Target, an immunity protein 30 domain-containing protein from an unclassified Prasinovirus: MFNVLSNFSLTKIWAKMCHEKNYRDLLKLIEEGDYVELKSWGKEIVEYIDYEMRNETDNYLMYQIGSHKDHTKGRILFQIFKSVCDEMSPYHWSEIMALMGQSLMRASVEIQNIKLLEHAMCHVDEIYLERLLHEIDAPEVSKWYDENFIVT

Starting design, a 68-residue minibinder: MSLAEKLSKLSGEEADIAKAGIEKFLKNYAEGKEFDEESEKVIDKLLDIFDDNPELFKAFLDYIEEQQ

Modelled complex:
């Protein structure tokens, strides 16, 4: 079996293993809220975001950021990612958010982080938010949405 | 441009808010403490300013890194 693996196949397997390791390490830093260490991982952040831009994933890192139980920490982590991507990513932020913005929106609604939801609303159609509000019990978000977007 | 220089470019009212938020953030960060409810209000105002001033936020992150 080992004799039939090509150099290309081994290289692809190694690249996938490196990206999975980066995900676990980044997730740990996000959960801990270690702002300085996370900032020092700017290259890894950009590499992982660029990987997500080119590959299907089950769970975008943007979802994990938006799901942080501490709303203030979640906002700081989001801004670190945006700042790092703006500086180092070959993709414009609007391109990143076109793919990942729905994940941020869903996470923000689930944890009811309205300030992060406002960031997602800059990039995601409000029809998607309407669908989420039928699916997810988020009374603070629903009230905010009714007050700001529904004509009575 | 340094954090202090970027802060000086804000309006006087925004500069005062940002300085208060930065001082509160740095104190809690150095002590490893979570923000209490009143501190969170101050930090939320700081984060609103950072949302509108991304170069200021970058300068703030650079400042924190330099303090290591």
């Amino acid at each position: 079996m080992f004799n039939v693996l090509s150099n290309f196949s081994l290289t692809k397997i190694w690249a996938k293993m490196c990206h999975e390791k980066n995900y676990r390490d980044l997730l740990k830093l996000i959960e801990e809220g270690d702002y300085v260490e996370l900032k020092s991982w700017g290259k890894e952040i950009v590499e992982y975001i660029d990987y997500e831009m080119r590959n299907e994933t089950d769970n975008y890192l943007m979802y994990q950021i938006g799901s942080h139980k501490d709303h203030t920490k979640g906002r700081i982590l989001f801004q670190i990612f945006k700042s790092v991507c703006d500086e180092m990513s070959p993709y414009h932020w609007s391109e990143i958010m076109a793919l990942m913005g729905q994940s941020l929106m869903r996470a923000s609604v689930e944890i009811q982080n309205i300030k992060l939801l406002e960031h997602a609303m800059c990039h995601v159609d409000e029809i998607y938010l309407e669908r989420l509000l039928h699916e997810i019990d988020a009374p603070e978000v629903s009230k905010w949405y009714d007050e700001n977007f529904i004509v009575t | 441009m340094s954090l202090a220089e970027k802060l000086s470019k804000l309006s006087g009212e925004e500069a005062d808010i940002a300085k208060a938020g930065i001082e509160k953030f740095l104190k809690n960060y150095a002590e490893g403490k979570e923000f209490d409810e009143e501190s969170e209000k101050v930090i939320d105002k700081l984060l609103d300013i950072f949302d509108d001033n991304p170069e200021l936020f970058k300068a703030f992150l650079d400042y924190i890194e330099e303090q290591q």

The site on the target is mostly helical. Hydrophobic Y35, V36, I76 and I80 lie among polar residues such as T72, Q79 and H119, with positive charge from K39, K73, R75 and K115 and negative charge from D34, D70 and E87. The binder meets this surface with helices 2, 3 and 4 and adjoining loops. Every structure and binding outcome here comes from computation rather than experiment. Each round changes the working design, the best binder found up to that point.

## Round 1: Changes on three helices

What happens when the binder takes F25->V, D44->M, D51->A and L61->N together? Predicted affinity is far lower, and the variant has no reliable placement on the target.

In the starting design, F25 rests against the target's Y35 and I76, and L61 against its K39 and I80. D44 and D51 form salt bridges with target R75. Losing both hydrophobic bulk and complementary charge probably hurts, though no single change can be blamed.

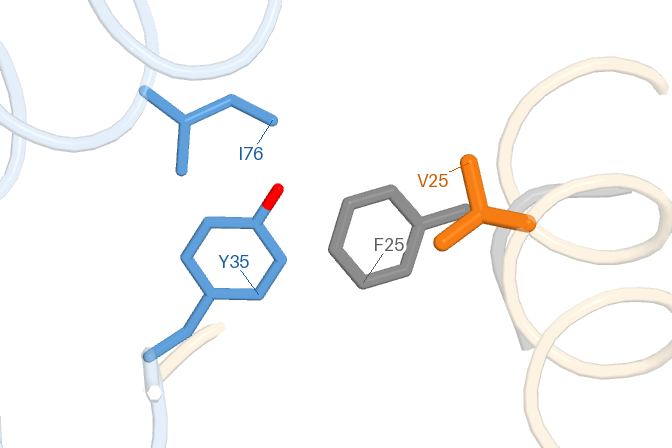
F25->V near target Y35 and I76, with the variant laid onto the earlier pose, the old side chain in gray, the new one in orange and target residues in blue. Only one of the repeated predictions is pictured each time, with dashes for its possible hydrogen bonds; only those that persist from model to model count as bonds in the text.

## Round 2: Threonine at 48

How does D48->T, in helix 3, fare? It is predicted to impair binding.

D48 sits in reach of the target's R75 and K115 and pairs with both. Threonine can form hydrogen bonds but has no charge to offer them, a likely reason for the decline. The new pose is too uncertain to show what it does instead.

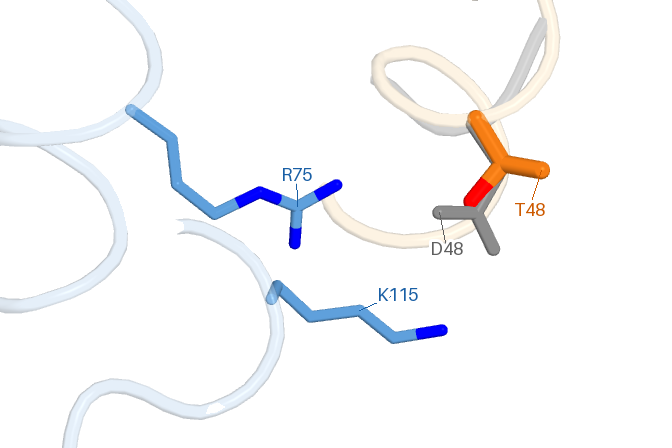
D48->T beside target R75 and K115.

## Round 3: Tyrosine at 40

What does E40->Y do, earlier in the same helix? Predicted affinity decreases.

E40 lies near the target's D70, placing one negative charge next to another. Tyrosine removes that repulsion, but it puts a bulky, neutral ring where an acid is the neighbor. With no dependable pose for the variant, the cause of the drop stays unclear.

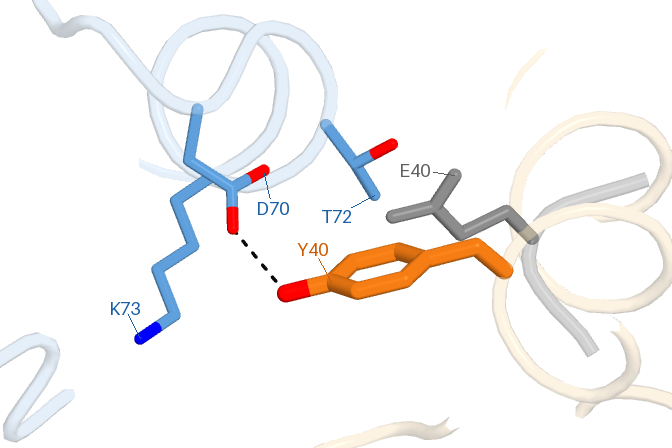
E40->Y with target D70, T72 and K73.

## Round 4: Helices 3 and 4 together

What about L47->T, D48->K, F50->L and F57->V? The set is predicted to diminish binding sharply, and it yields no trustworthy pose.

The binder's L47 lies against target R75 and I76, and its F57 covers target Q79, I80 and S83, while F50 only grazes Q79. All three shrink. Meanwhile K48 would bring positive charge toward the target's R75 and K115. Lost packing and charge repulsion could both contribute.

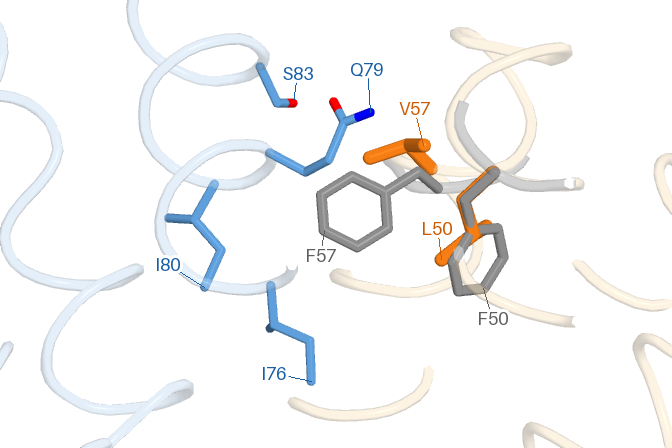
F57->V and F50->L, laid onto the earlier pose, near target I76, Q79, I80 and S83.

## Round 5: Serine 2

Does S2->T make a difference? Predicted affinity is essentially unchanged.

This residue sits in the loop at the binder's N terminus, and neither serine nor threonine makes lasting contact with the target. An extra methyl group has little to act on here. The starting sequence remains the working design.

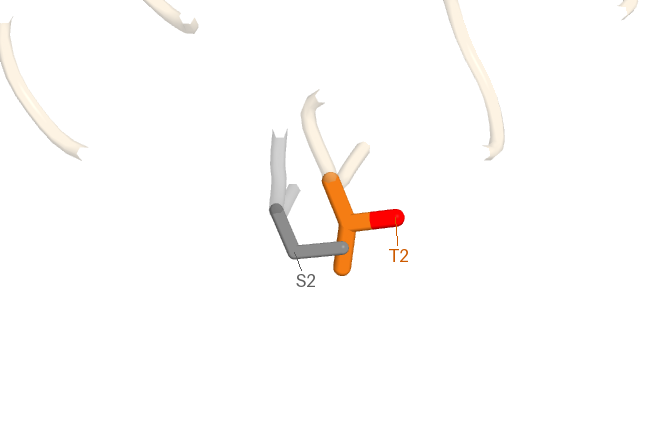
S2->T, with no target residue close enough to draw.

## Round 6: Positions 25, 40, 47 and 51

How does the binder respond to F25->R, E40->L, L47->F and D51->T? Predicted affinity decreases steeply.

Arginine brings a charge to a position that faces the target's hydrophobic Y35 and I76. Phenylalanine needs more room than L47 occupies beside target R75, and T51 cannot keep the aspartate's salt bridge to that arginine. These are only candidate explanations, since the model cannot settle on a pose.

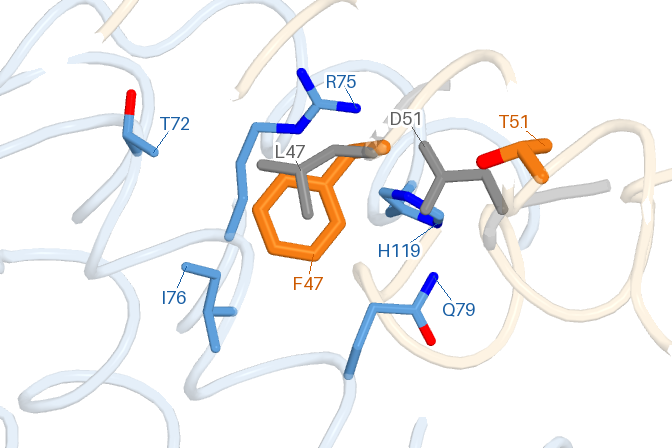
L47->F and D51->T, laid onto the earlier pose, with target T72, R75, I76, Q79 and H119.

## Round 7: Lysine at 40

What comes of E40->K? This change is predicted to improve binding.

Where glutamate put a like charge beside the target's D70, lysine forms a salt bridge with it. Tyrosine also removed the acid and did not help, so the benefit seems to come from supplying the opposite charge. K40 joins the working design.

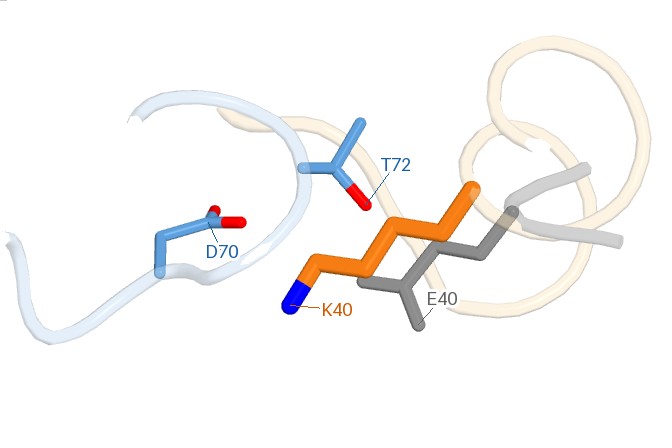
E40->K next to target D70 and T72.

## Round 8: A pair in helix 4

What do L61->M and E65->A do together? Predicted affinity is higher.

In the working design, L61 packs only against target K39. The longer, more flexible methionine also reaches target Y35 and I80. Alanine gives up E65's salt bridge with K39 and just brushes target V36. Broader packing may outweigh the lost charge pair, but neither change is tested alone. Both are carried forward.

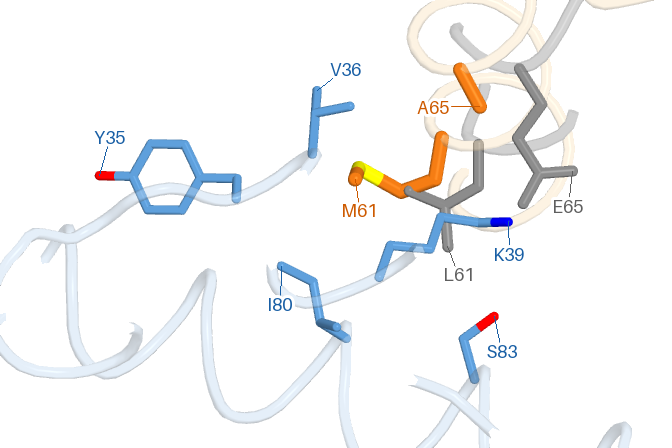
L61->M and E65->A among target Y35, V36, K39, I80 and S83.

## Round 9: Helices 2 and 3 together

Where do F25->M, Y29->L, D44->Q and L47->S lead? They are predicted to impair binding severely, with no convincing pose.

Helix 2 loses the rings that meet the target's Y35, I76 and V36. In helix 3, D44 hydrogen bonds to target T72 and pairs with R75, and glutamine lacks the charge for that pairing. Serine removes most of L47's nonpolar surface. Their separate effects cannot be untangled.

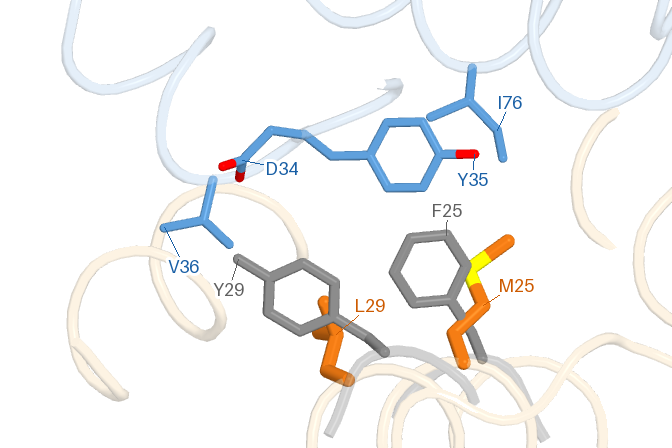
Y29->L and F25->M, laid onto the earlier pose, near target D34, Y35, V36 and I76.

## Round 10: Threonine at 50

How does F50->T, in helix 3, turn out? It is predicted to boost binding.

The phenylalanine ring makes only glancing contact with target Q79, whereas threonine hydrogen bonds to it. The backbone of binder L47 also gains a hydrogen bond to target R75, although F57 loses contact with target S83. A small polar group appears to suit the glutamine's amide better than a ring does. The working design keeps T50.

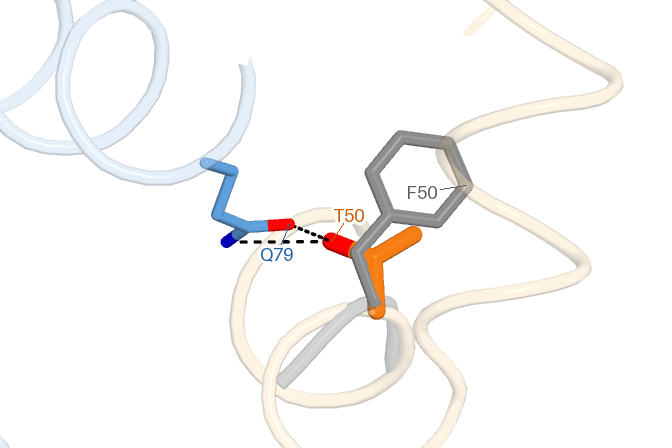
F50->T beside target Q79.

## Round 11: Positions 51 and 61

What is the effect of D51->M with M61->R? Predicted affinity stays about level.

The binder shifts on the target. M51 trades aspartate's polar links to target R75, Q79 and H119 for packing on F78 and Q79. R61 leaves the target's Y35, K39 and I80, hydrogen bonding to its S83 and forming a salt bridge with its E87. Binder D62 also parts from K39. Gains and losses seem to cancel, and neither change is kept.

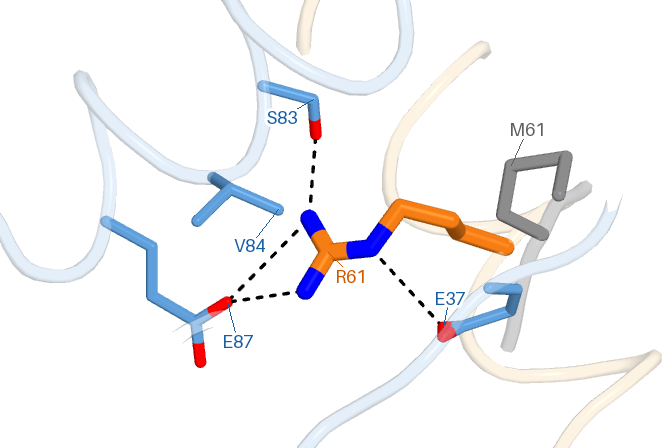
M61->R with target E37, S83, V84 and E87, the old binder laid onto the new pose.

## Round 12: Leucine at 40

What follows from K40->L? Predicted affinity is much lower.

Leucine packs on target T72 but cannot retain lysine's salt bridge with D70. In the nearby binder loop, F35 loses its contacts with target T72 and K73. Taken with the glutamate and tyrosine results, this suggests that positive charge serves position 40 better than nonpolar bulk.

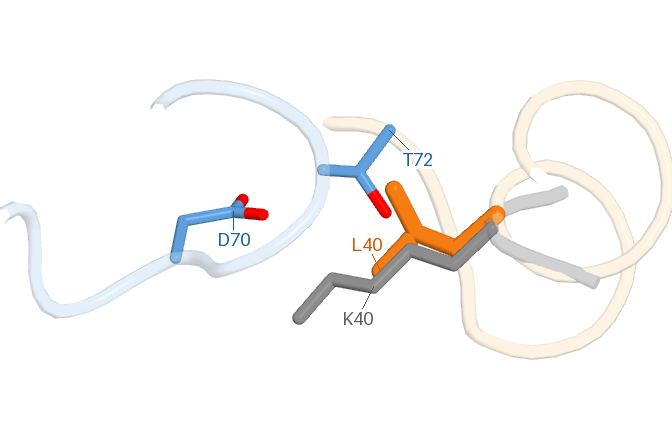
K40->L near target D70 and T72.

## Round 13: Isoleucine at 57

What does F57->I do in helix 4? The change is predicted to diminish binding greatly.

Phenylalanine lies across the target's Q79 and I80, while isoleucine scarcely reaches Q79. Binder M61 also loses contact with target Y35. Both side chains at 57 are hydrophobic, so the difference probably lies in the reach and flat face of the ring.

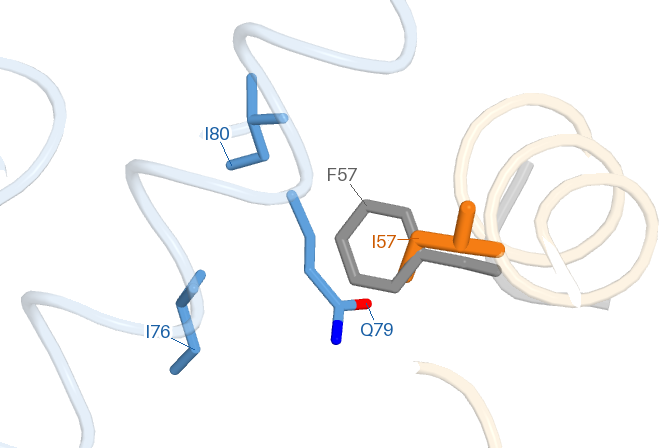
F57->I with target I76, Q79 and I80.

## Round 14: Aspartate at 34

Does E34->D, in the loop between helices 2 and 3, matter? Predicted affinity hardly moves.

Either acid forms a salt bridge with target K73. The shorter aspartate avoids glutamate's close approach to target D70, but binder M61 loses its packing on target Y35. Either length seems acceptable, and the working design stays with E34.

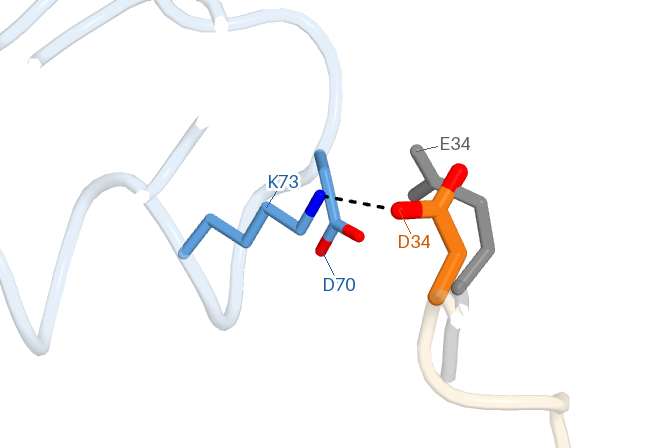
E34->D near target D70 and K73.

## Round 15: Positions 25, 35, 44 and 64

How do F25->A, F35->Y, D44->N and I64->T fare as a group? Predicted affinity decreases heavily, and the pose becomes unreliable.

Alanine strips away the ring facing target Y35 and I76. Tyrosine adds a hydroxyl where binder F35 nestles against target T72, K73 and I76. Asparagine neutralizes a partner of target R75, and threonine puts a polar group by target V36. Any of these could account for some of the loss.

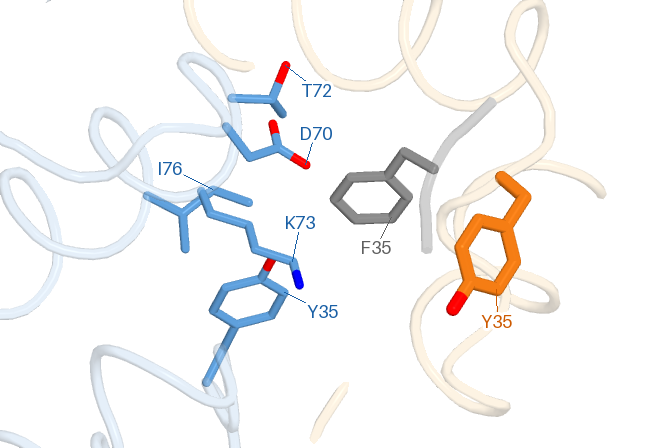
Binder F35->Y among target Y35, D70, T72, K73 and I76.

## Round 16: Glutamine at 47

What happens with L47->Q alone? It is predicted to impair binding by a wide margin.

Glutamine keeps the backbone hydrogen bond and packing with target R75, but loses leucine's contact with I76. The binder's D44 also loses its salt bridge to R75, and its F35 and M61 each give up some packing. Leucine's nonpolar tip probably suits I76 and helps seat the surrounding interface.

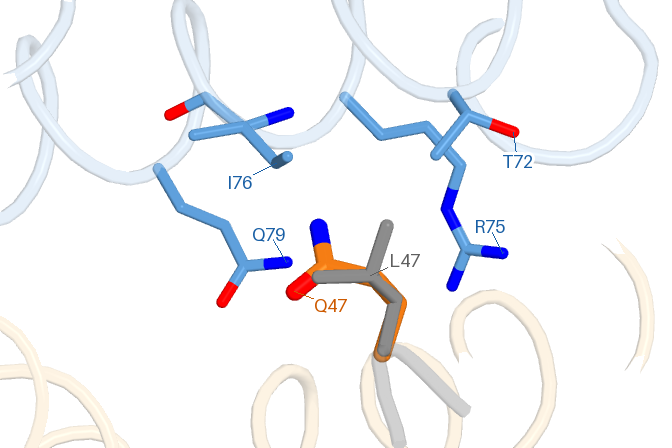
L47->Q with target T72, R75, I76 and Q79.

## Round 17: Positions 47, 51, 57 and 61

What about L47->M, D51->A, F57->H and M61->Q? Predicted affinity is far lower, with no pose firm enough to interpret.

Methionine keeps position 47 nonpolar but alters its shape. Alanine cannot make D51's bonds to target R75, Q79 and H119. Histidine and glutamine would put more polar groups where F57 and M61 cover target I80. The damage may well be cumulative.

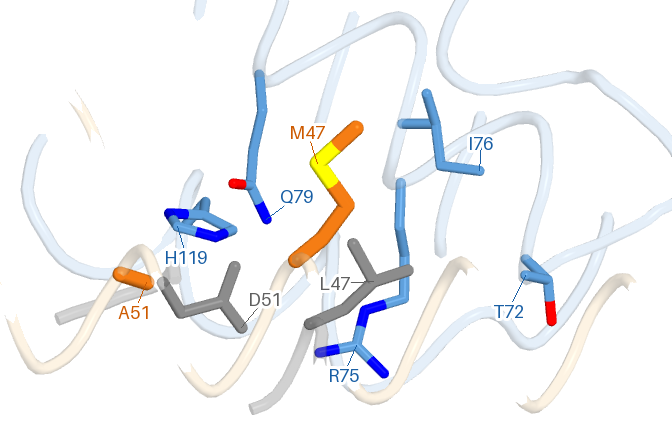
L47->M and D51->A, laid onto the earlier pose, with target T72, R75, I76, Q79 and H119.

## Round 18: The binder's first half

What results from K6->E, F25->L, N28->A and E34->D? Predicted affinity increases.

L25 stays against target Y35 and gains a backbone hydrogen bond to it, while losing I76. Binder Y29 now packs on and hydrogen bonds to the target's D34, and F57 regains target S83, though binder I64 and Q68 leave target V36. The binder's own D34 keeps the salt bridge with target K73. Positions 6 and 28 make no stable contact before or after.

Helix 2 may simply sit better. E34->D alone made little difference, and the other changes cannot be separated. All four enter the working design.

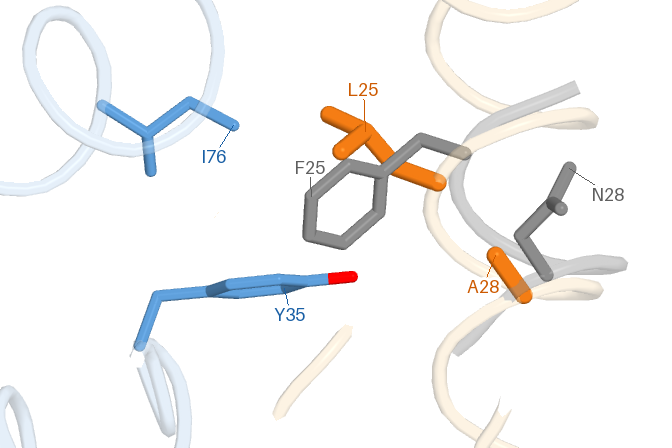
F25->L and N28->A near target Y35 and I76.

## Round 19: Positions 51 and 62

How do D51->T and D62->W play out? Together they are predicted to diminish binding.

Threonine still hydrogen bonds to target Q79 and packs on H119, but loses the salt bridge to R75 and the hydrogen bond to H119. Tryptophan gives up D62's salt bridge to target K39 and finds no lasting partner. Binder Y29 also loses hold of target D34. The missing charge pairs are a plausible cause, and neither change is kept.

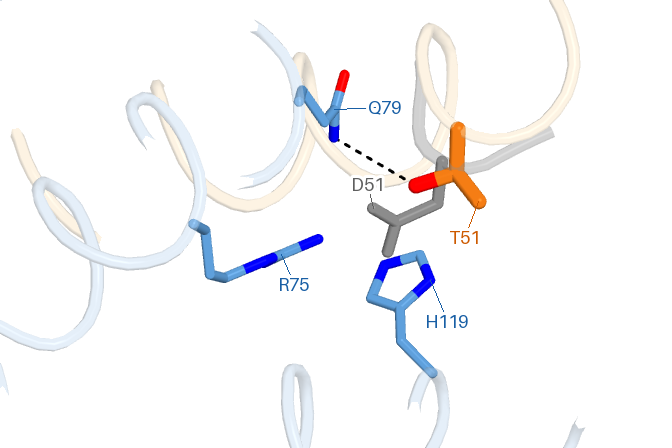
D51->T with target R75, Q79 and H119.

## The best design

The best design comes from round 18 and carries K6->E, F25->L, N28->A, E34->D, E40->K, F50->T, L61->M and E65->A. Its predicted affinity is far higher than the starting design's, and its interface is modelled with confidence.

Final sequence: MSLAEELSKLSGEEADIAKAGIEKLLKAYAEGKDFDEESKKVIDKLLDITDDNPELFKAFMDYIAEQQ

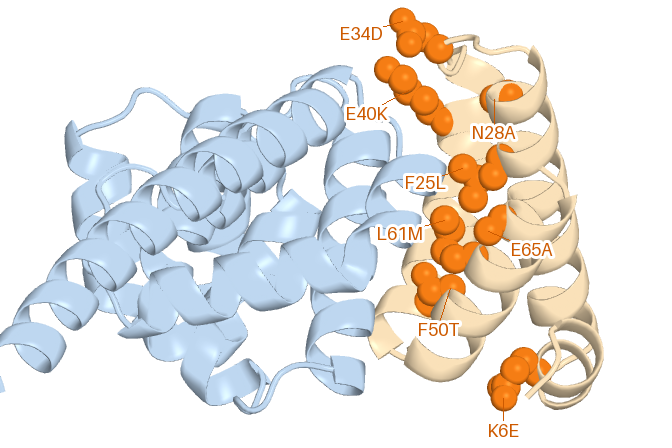
The final complex, with the target in pale blue, the binder in pale orange and side chains that differ from the start as orange spheres.

## What this target wants

The predictions favor a hydrophobic center surrounded by matched charges. The clearest packing needs are leucine at binder position 47, against target R75 and I76, and phenylalanine at 57, over target Q79 and I80. In the best design, binder L25, Y29, F35 and M61 also pack around target Y35, though their individual contributions are not isolated.

Acids at binder positions 44, 48 and 51 meet the target's R75, with D48 also reaching K115 and having the most direct support. Acids at 34 and 62 pair with target K73 and K39. Position 50 favors threonine, which hydrogen bonds to target Q79. Position 40 favors lysine near target D70, although that salt bridge is not among the final model's steady contacts.

The predictions argue against glutamine at 47, isoleucine at 57, loss of the charge at 48, and an acid or a bulky neutral residue at 40. They also discourage replacing several core contacts at once.